# Substitutions in a nanobody designed against a macro domain-containing protein

The target was a macro domain-containing protein.

Target sequence: MNIDIIVGDITALDVDAIVNAANSTLLGGGGVDGAIHRAAGPRLMEACLAIPELSPGVRCPTGEARITAGFDLKARYIIHTVGPIWLGGQSGEPEQLASCYRQSLALATEYDLASIAFPAISCGVYGYPPHRAARVAVRTLLDAPEGGPSVVRVCCFSEDMAATWREALSGAR

Starting nanobody (VHH), numbered sequentially along the chain: DVQLQASGGGSVQAGGSLRLSCVASQNIFDANSLGWYRQVPGSQRERVALIRGESIYYAGSVEGRFTISRDNAKNSIYLQMNNLKPEDSAVYYCRAVYDVIYWGQGTQVTVSS

Computed backbone of the complex, before any changes:
Amino acid sequence: MNIDIIVGDITALDVDAIVNAANSTLLGGGGVDGAIHRAAGPRLMEACLAIPELSPGVRCPTGEARITAGFDLKARYIIHTVGPIWLGGQSGEPEQLASCYRQSLALATEYDLASIAFPAISCGVYGYPPHRAARVAVRTLLDAPEGGPSVVRVCCFSEDMAATWREALSGAR
Amino acid sequence: DVQLQASGGGSVQAGGSLRLSCVASQNIFDANSLGWYRQVPGSQRERVALIRGESIYYAGSVEGRFTISRDNAKNSIYLQMNNLKPEDSAVYYCRAVYDVIYWGQGTQVTVSS
């Protein structure tokens, strides 16, 4: 597995799948979720509405992932995952965040994808401290089973975030 | 909606050969990946061979004996199986990944000692 940390617009990447930091409804939101819906076009909302609810308002529980086509994106697929809201670290947030990466990689493996790009899951309005999130993400990616995507990118919105992920990656090797 | 029709199974003695065919109802050039899986009753399906772009993968148990190929003009995927062993006996399924994953109905391969 080749892990690369970049700064840029995840919606413009030419990879097999991009990961969307979604909420449990899967019906869009702010931040990267809103940007992905705008760039993918309206057929993405139609696909998300077709995903069955597990309970009222929940199409994807925290820590889980679902896959759709990429529609108008260069990416062929979108993997929607729901990261934890940070409540101090004692409510299962590290395990839920790790599960986002594991389940996204499992879907990428299932669909025979060669490349995947992640945002900094939960590091926006969900408030996960970036240095903690990066350590969980990097450890989970490095421990991933064989047979998944050979190219993994983490697409950060700023150089400060990218520096945090690069530090975590260097420290975990 | 994509339909996959697998055929070419049958009974053969150990050391023999079979060629499986799978015809897709949609242009296979558009698929992200094309593959063959097999299943013995009571077990999970296992990946036997896969084409993704110009890359080809084989399970270690069949490498050197099986060859996957495609014919885009015929919308067909093939599995040439040589030097068959009793352990190769299974239902074989073709699989195509487009926006979603599609499976064929399967074709039985039985290899006798």
């Amino acid at each position: 597995m080749n892990i690369d940390i970049i700064v840029g617009d995840i919606t413009a990447l030419d990879v097999d799948a991009i990961v969307n930091a979604a909420n449990s409804t899967l019906l869009g939101g702010g931040g990267v979720d809103g940007a992905i819906h705008r760039a993918a076009g309206p057929r993405l909302m139609e696909a998300c509405l077709a995903i069955p609810e597990l309970s009222p308002g929940v199409r994807c529980p925290t820590g889980e992932a679902r896959i759709t086509a990429g529609f108008d994106l260069k990416a062929r697929y979108i993997i929607h995952t729901v990261g934890p809201i940070w409540l101090g670290g004692q409510s299962g947030e590290p395990e839920q965040l790790a599960s986002c990466y594991r389940q996204s990689l499992a879907l990428a493996t299932e669909y025979d994808l060669a490349s995947i790009a992640f945002p900094a899951i939960s590091c926006g309005v969900y408030g996960y401290p970036p240095h903690r999130a990066a350590r969980v993400a990097v450890r989970t990616l490095l421990d991933a089973p064989e047979g998944g995507p050979s190219v993994v990118r983490v697409c950060c919105f700023s150089e400060d975030m990218a520096a945090t992920w690069r530090e975590a990656l260097s420290g975990a090797r | 909606d994509v339909q996959l029709q697998a055929s070419g199974g049958g009974s053969v003695q150990a050391g023999g050969s079979l060629r499986l065919s799978c015809v897709a109802s949609q242009n296979i050039f558009d698929a992200n990946s094309l593959g063959w899986y097999r299943q013995v009753p009571g077990s999970q399906r296992e990946r036997v061979a896969l084409i993704r772009g110009e890359s080809i993968y084989y399970a270690g148990s069949v490498e050197g004996r099986f060859t996957i190929s495609r014919d885009n003009a015929k919308n067909s995927i093939y599995l040439q199986m040589n030097n068959l062993k009793p352990e190769d006996s299974a239902v074989y399924y073709c699989r195509a990944v487009y926006d979603v994953i599609y499976w064929g109905q399967g074709t039985q391969v039985t290899v006798s000692s």

All structures and changes in binding were predicted by computation, and none was confirmed by measurement.

## S33F

The first mutant replaced Ser33 in the binder's CDR1 with phenylalanine, and predicted binding was much weaker than for the starting design. Ser33 had rested against target Asp112 and formed a hydrogen bond with it. With phenylalanine, the nanobody could not be placed reliably on the target. The ring has no hydroxyl to offer the carboxylate and was probably too large for the space. The starting design was retained.

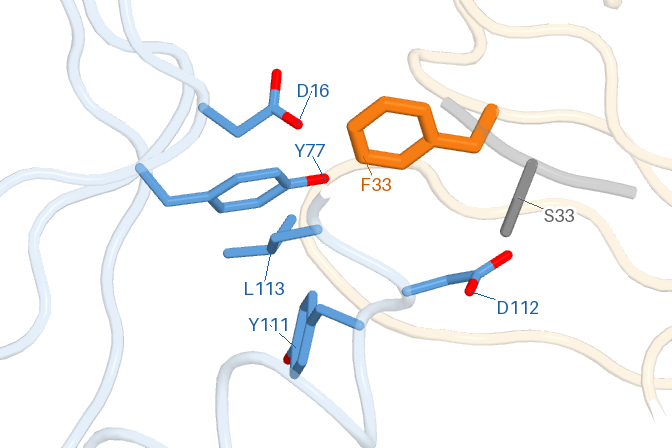
S33F, with the old side chain in gray, the new one in orange, and target Asp16, Tyr77, Tyr111, Asp112 and Leu113 in blue. Here and below, any dashes link polar atoms that lie close in one sampled model; a bond that most other predictions lack is treated as absent in the text.

## R95K

Exchanging Arg95 in CDR3 for lysine had a positive predicted effect. Like arginine, lysine formed a salt bridge with target Asp112 and a hydrogen bond to the backbone of target Glu110. The differences lay elsewhere: binder Asn32 and Tyr37 gained hydrogen bonds to target Tyr77 and Asp112, respectively, while the backbone of binder Asp30 lost its bond to target Arg76. The shorter cation may have let its neighbors settle differently while preserving the charge pair. This mutant became the best design so far.

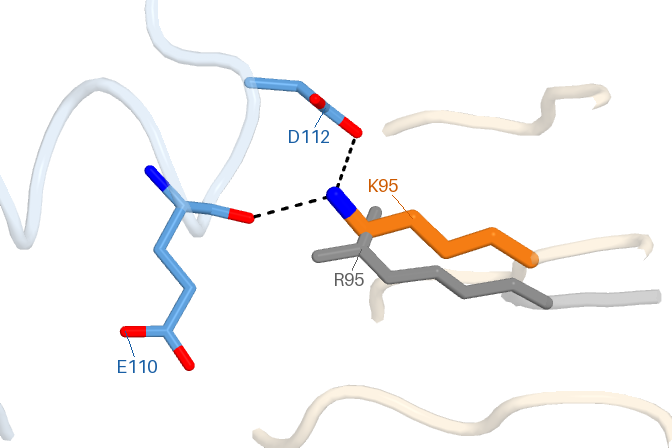
R95K beside target Glu110 and Asp112.

## N32R/L50I/Y98H

N32R/L50I/Y98H altered all three CDRs and gave much lower predicted affinity than the R95K design. Binder Arg32 lay against target Arg76 and Tyr77 without the hydrogen bond that Asn32 had made to Tyr77. Binder Ile50 still touched target Asp112, and His98 preserved the backbone hydrogen bond to target Tyr77. Placing a positive charge beside Arg76 was a plausible cost, but the effects of the three substitutions could not be separated. None was kept.

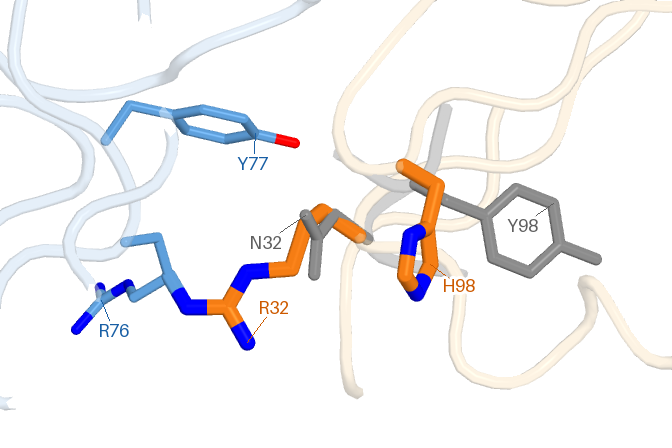
N32R and Y98H with target Arg76 and Tyr77.

## R52Y

Tyrosine in place of Arg52 in CDR2 was expected to hurt binding. The arginine had donated a hydrogen bond to the backbone of target Asp112 and leaned on Ala114. The tyrosine instead hydrogen-bonded to target Asp16 and lay against both Asp16 and Asp112. These new contacts apparently did not make up for losing a flexible, positive side chain near acidic residues, and Arg52 stayed.

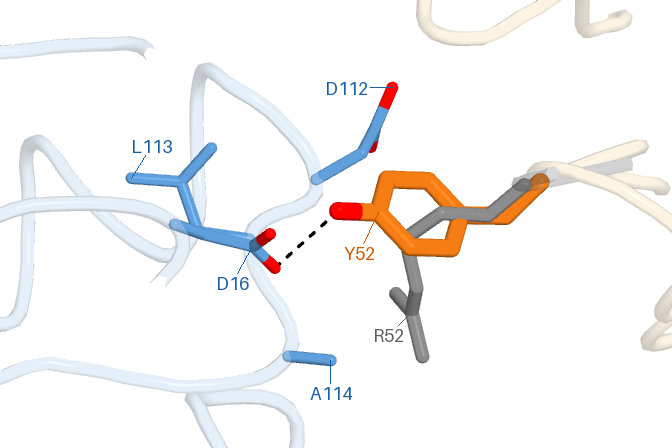
R52Y among target Asp16, Asp112, Leu113 and Ala114.

## F29K/Y57E

Predicted binding was stronger with F29K in CDR1 and Y57E in CDR2. Neither binder position made a lasting contact with the target before or after these aromatic residues became charged, so the contacts did not explain the gain. Both substitutions joined R95K in the best design so far.

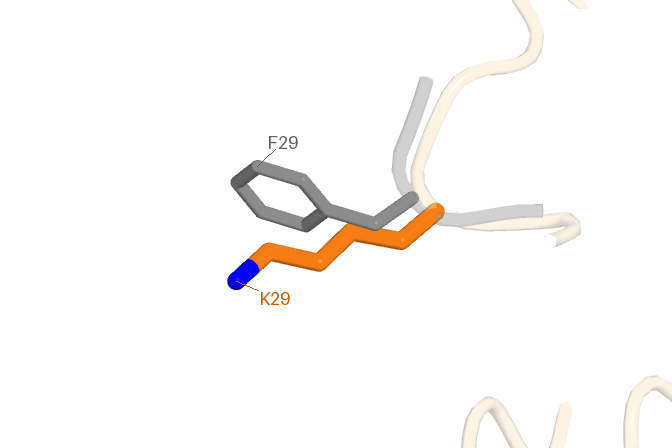
F29K, with no target residue near enough to be drawn.

## K29E/E57K/K95R

The next mutant, K29E/E57K/K95R, reversed both new charges and restored Arg95, and its predicted affinity was higher again. Binder positions 29 and 57 still had no stable contact with the target, and Arg95 made the same bonds as lysine to target Glu110 and Asp112.

The surrounding contacts shifted. Binder Asp30 regained its backbone hydrogen bond to target Arg76, and binder Asn32 switched its hydrogen bond from target Tyr77 to the backbone of Tyr111. Binder Arg52 traded contact with target Ala114 for a salt bridge to Asp16, while binder Tyr37 lost its bond to Asp112. No single substitution could be credited, so the result did not establish arginine as preferable to lysine. The best design so far now differed from the start only by F29E/Y57K.

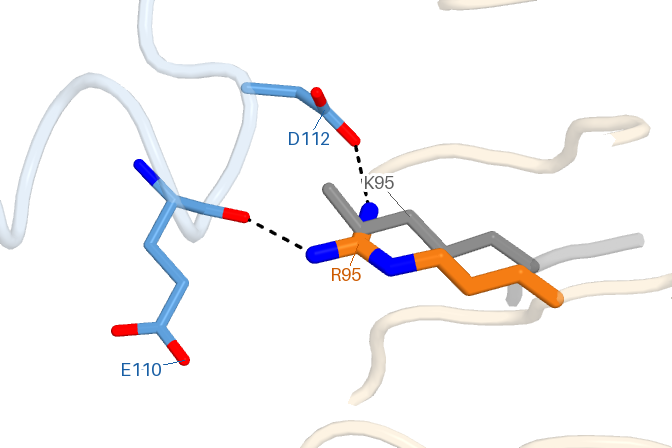
K95R beside target Glu110 and Asp112.

## R95H/V97L

The CDR3 pair R95H/V97L had a strongly negative predicted effect. Binder His95 touched and hydrogen-bonded to target Tyr111, but lacked arginine's links to Asp112 and the Glu110 backbone. Binder Leu97 reached target Tyr77 as well as Tyr111, which valine had already contacted, and the nanobody sat differently on the target. Histidine is short and mostly neutral, making the lost salt bridge a likely cause, although the larger leucine may have contributed. The pair was discarded.

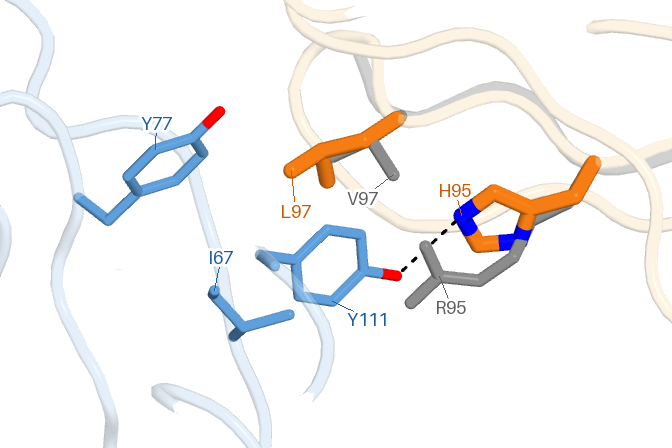
R95H/V97L with target Ile67, Tyr77 and Tyr111, the previous binder being superimposed on the new pose.

## L50F

Replacing Leu50 in CDR2 with phenylalanine was predicted to be harmful. Either side chain lay against target Asp112, but with the ring present, binder Arg52 lost its salt bridge to target Asp16 and rested on Ala114. The added bulk may have suited this crowded, charged region less well, and leucine was retained.

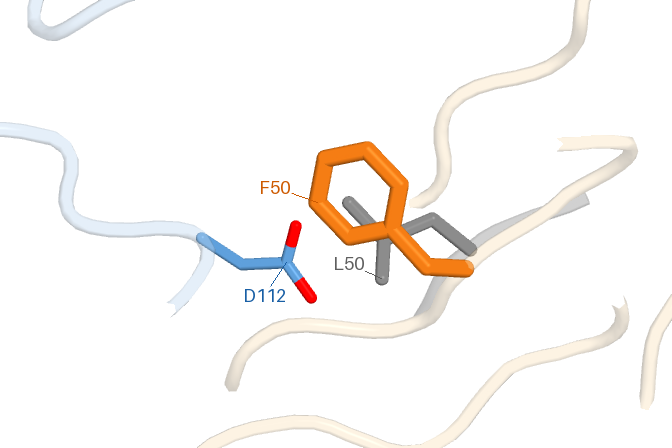
L50F next to target Asp112.

## Y98S

Predicted affinity was lower when Tyr98 in CDR3 became serine. The hydrogen bond to target Tyr77 survived, as it came from the binder's backbone. The contacts therefore offered no clear explanation, though the aromatic ring may have helped to shape the loop. Tyr98 was kept.

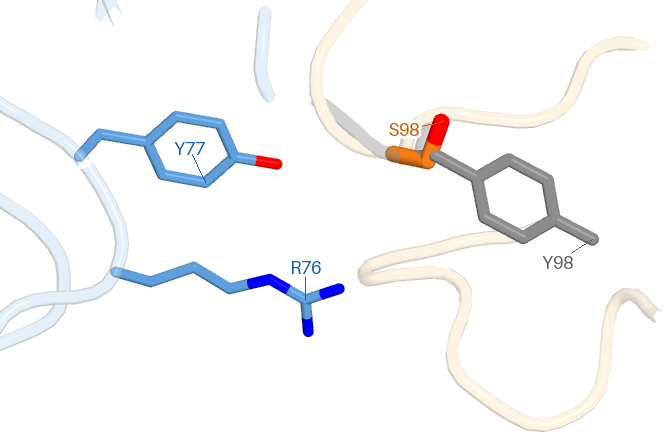
Y98S near target Arg76 and Tyr77.

## L50N

Asparagine at binder position 50 gave weaker predicted binding than leucine. Whereas Leu50 had sat against target Asp112, the smaller, polar side chain only grazed it. Together with L50F, this suggested that the site favored a medium-sized aliphatic residue that filled the space without crowding it. The best design so far was unchanged.

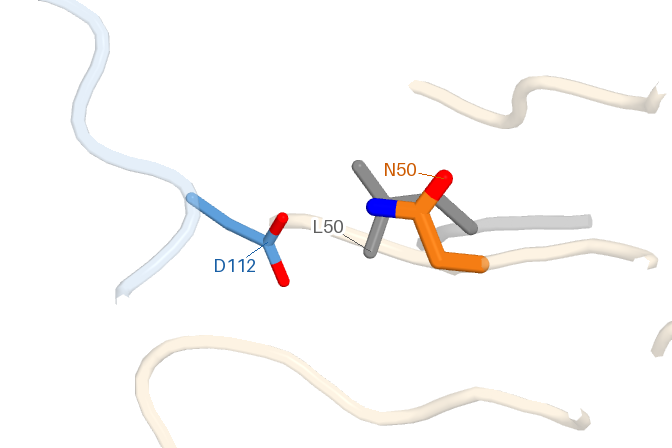
L50N next to target Asp112.

## V97I

V97I added just one carbon to a CDR3 side chain and was expected to hurt binding greatly. Isoleucine contacted target Tyr111 as valine had. However, binder Asn32 exchanged its packing against target Tyr77 and its bond to the Tyr111 backbone for a hydrogen bond to Tyr77, and binder Asp30 lost its backbone bond to target Arg76. Some of these shifts had also accompanied the favorable R95K, so they were an incomplete explanation. The space beside Tyr111 may simply have been too tight, and Val97 remained.

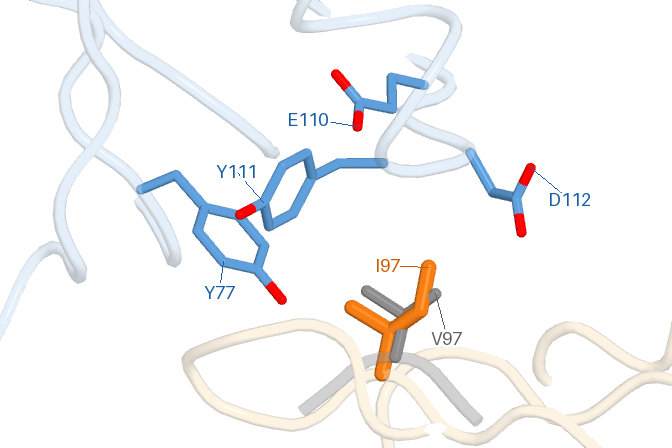
V97I with target Tyr77, Glu110, Tyr111 and Asp112.

## A31F

Changing Ala31 in CDR1 to phenylalanine made predicted binding much weaker. Both residues made only glancing contact with target Arg76, which left the loss unexplained. The large ring might have disturbed the conformation of the loop itself. The substitution was dropped.

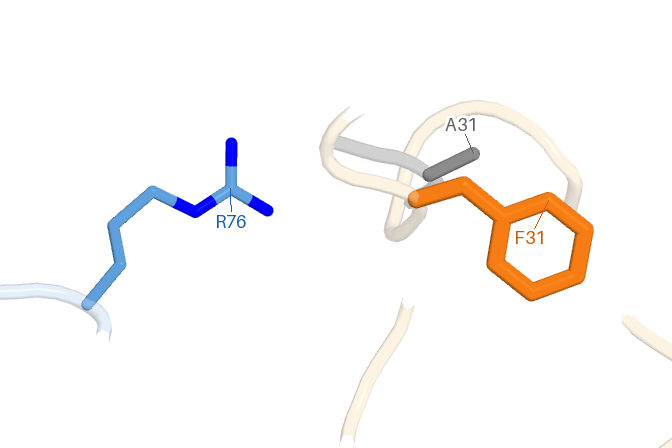
A31F near target Arg76.

## N32F

Phenylalanine in place of Asn32 in CDR1 was predicted to be helpful. Asparagine had touched target Arg76 and Tyr77 and hydrogen-bonded to the Tyr111 backbone. The ring gave up that bond but kept contact with Arg76 and Tyr77 and extended to target Asp16 and Leu113. Binder Asp99 also gained a salt bridge to Arg76, while binder Asp30 and Arg52 lost their respective bonds to Arg76 and Asp16, and Arg52 returned to target Ala114. Broader packing on aromatic and aliphatic surfaces, together with the new salt bridge, probably outweighed these losses. N32F was carried into the best design so far.

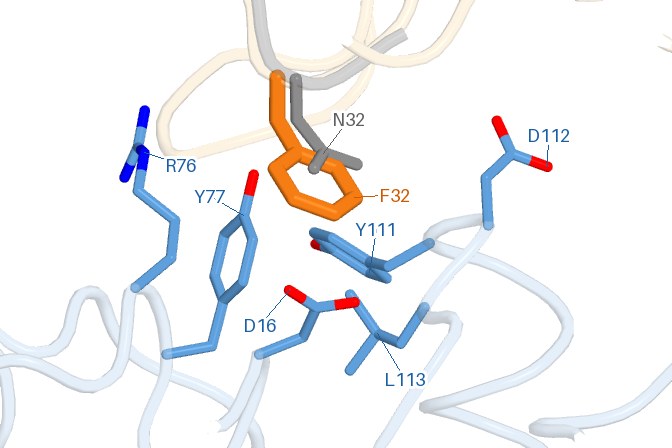
N32F among target Asp16, Arg76, Tyr77, Tyr111, Asp112 and Leu113.

## S33Y

The predicted effect of replacing binder Ser33 with tyrosine was strongly negative. Serine's close, hydrogen-bonded contact with target Asp112 gave way to a complex that could not be modelled with confidence. Tyrosine thus behaved like phenylalanine despite carrying a hydroxyl, which pointed to size as the likely problem. Ser33 was retained.

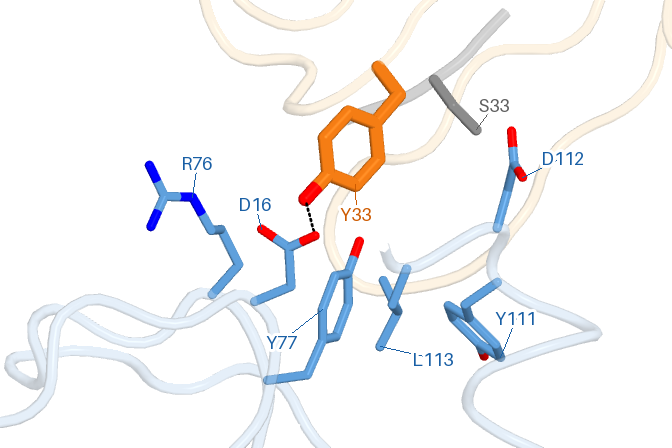
S33Y with target Asp16, Arg76, Tyr77, Tyr111, Asp112 and Leu113.

## F32Y/V97I

Combining F32Y with V97I gave much lower predicted affinity than the best design so far. Binder Tyr32 formed hydrogen bonds to target Asp16 and the Asp112 backbone and still lay against Asp16, Tyr77 and Leu113, but no longer against Arg76. Binder Ile97 stayed on target Tyr111, while binder Ser33 lost its packing against Asp112. V97I alone had been predicted to be very harmful in the Asn32 background and could have accounted for this loss, leaving the effect of Tyr32 unresolved. Neither substitution was kept.

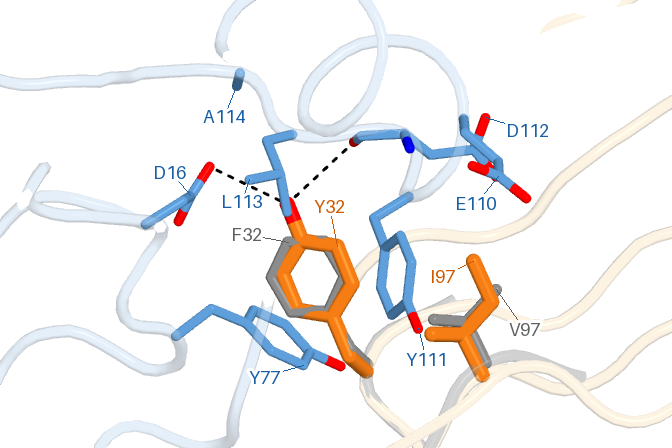
F32Y/V97I with target residues including Asp16, Tyr77, Tyr111, Asp112 and Leu113.

## The final design and the target's preferences

The best design overall carried F29E/N32F/Y57K. Its predicted binding was much stronger than that of the starting nanobody, and its interface was modelled with confidence.

Final sequence: DVQLQASGGGSVQAGGSLRLSCVASQNIEDAFSLGWYRQVPGSQRERVALIRGESIKYAGSVEGRFTISRDNAKNSIYLQMNNLKPEDSAVYYCRAVYDVIYWGQGTQVTVSS

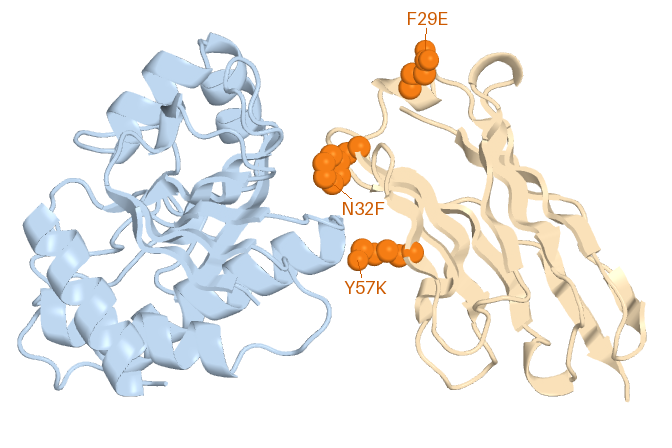
The final complex, with the target in pale blue, the binder in pale orange and the side chains of F29E/N32F/Y57K as orange spheres.

The predictions favored a binder that surrounded target Asp112 with positive charge and closely fitting side chains. Binder Arg47 and Arg95 supplied salt bridges, with lysine also serving at position 95. The small Ser33 provided a hydrogen bond, Leu50 provided aliphatic packing, and Arg52 held the Asp112 backbone.

Nearby, they favored hydrophobic residues of the appropriate size: binder Phe32 against target Asp16, Arg76, Tyr77 and Leu113, binder Val97 against target Tyr111, and binder Ile101 against target Glu110 and Tyr111. Binder Tyr98 bonded to target Tyr77 through its backbone and was preferred to serine, while the acidic binder Asp99 paired with target Arg76. Arg47, Asp99 and Ile101 were never varied, so their roles rested on modelled contacts alone, and Glu29 and Lys57 were retained without any stable contact.

In the binder, the predictions argued against aromatic bulk at positions 31, 33, 50 and 52, a small polar residue at 50, and even a slight enlargement of Val97. Less certainly, because they were tested only in combination, arginine at 32 and loss of the positive charge at 95 were also disfavored.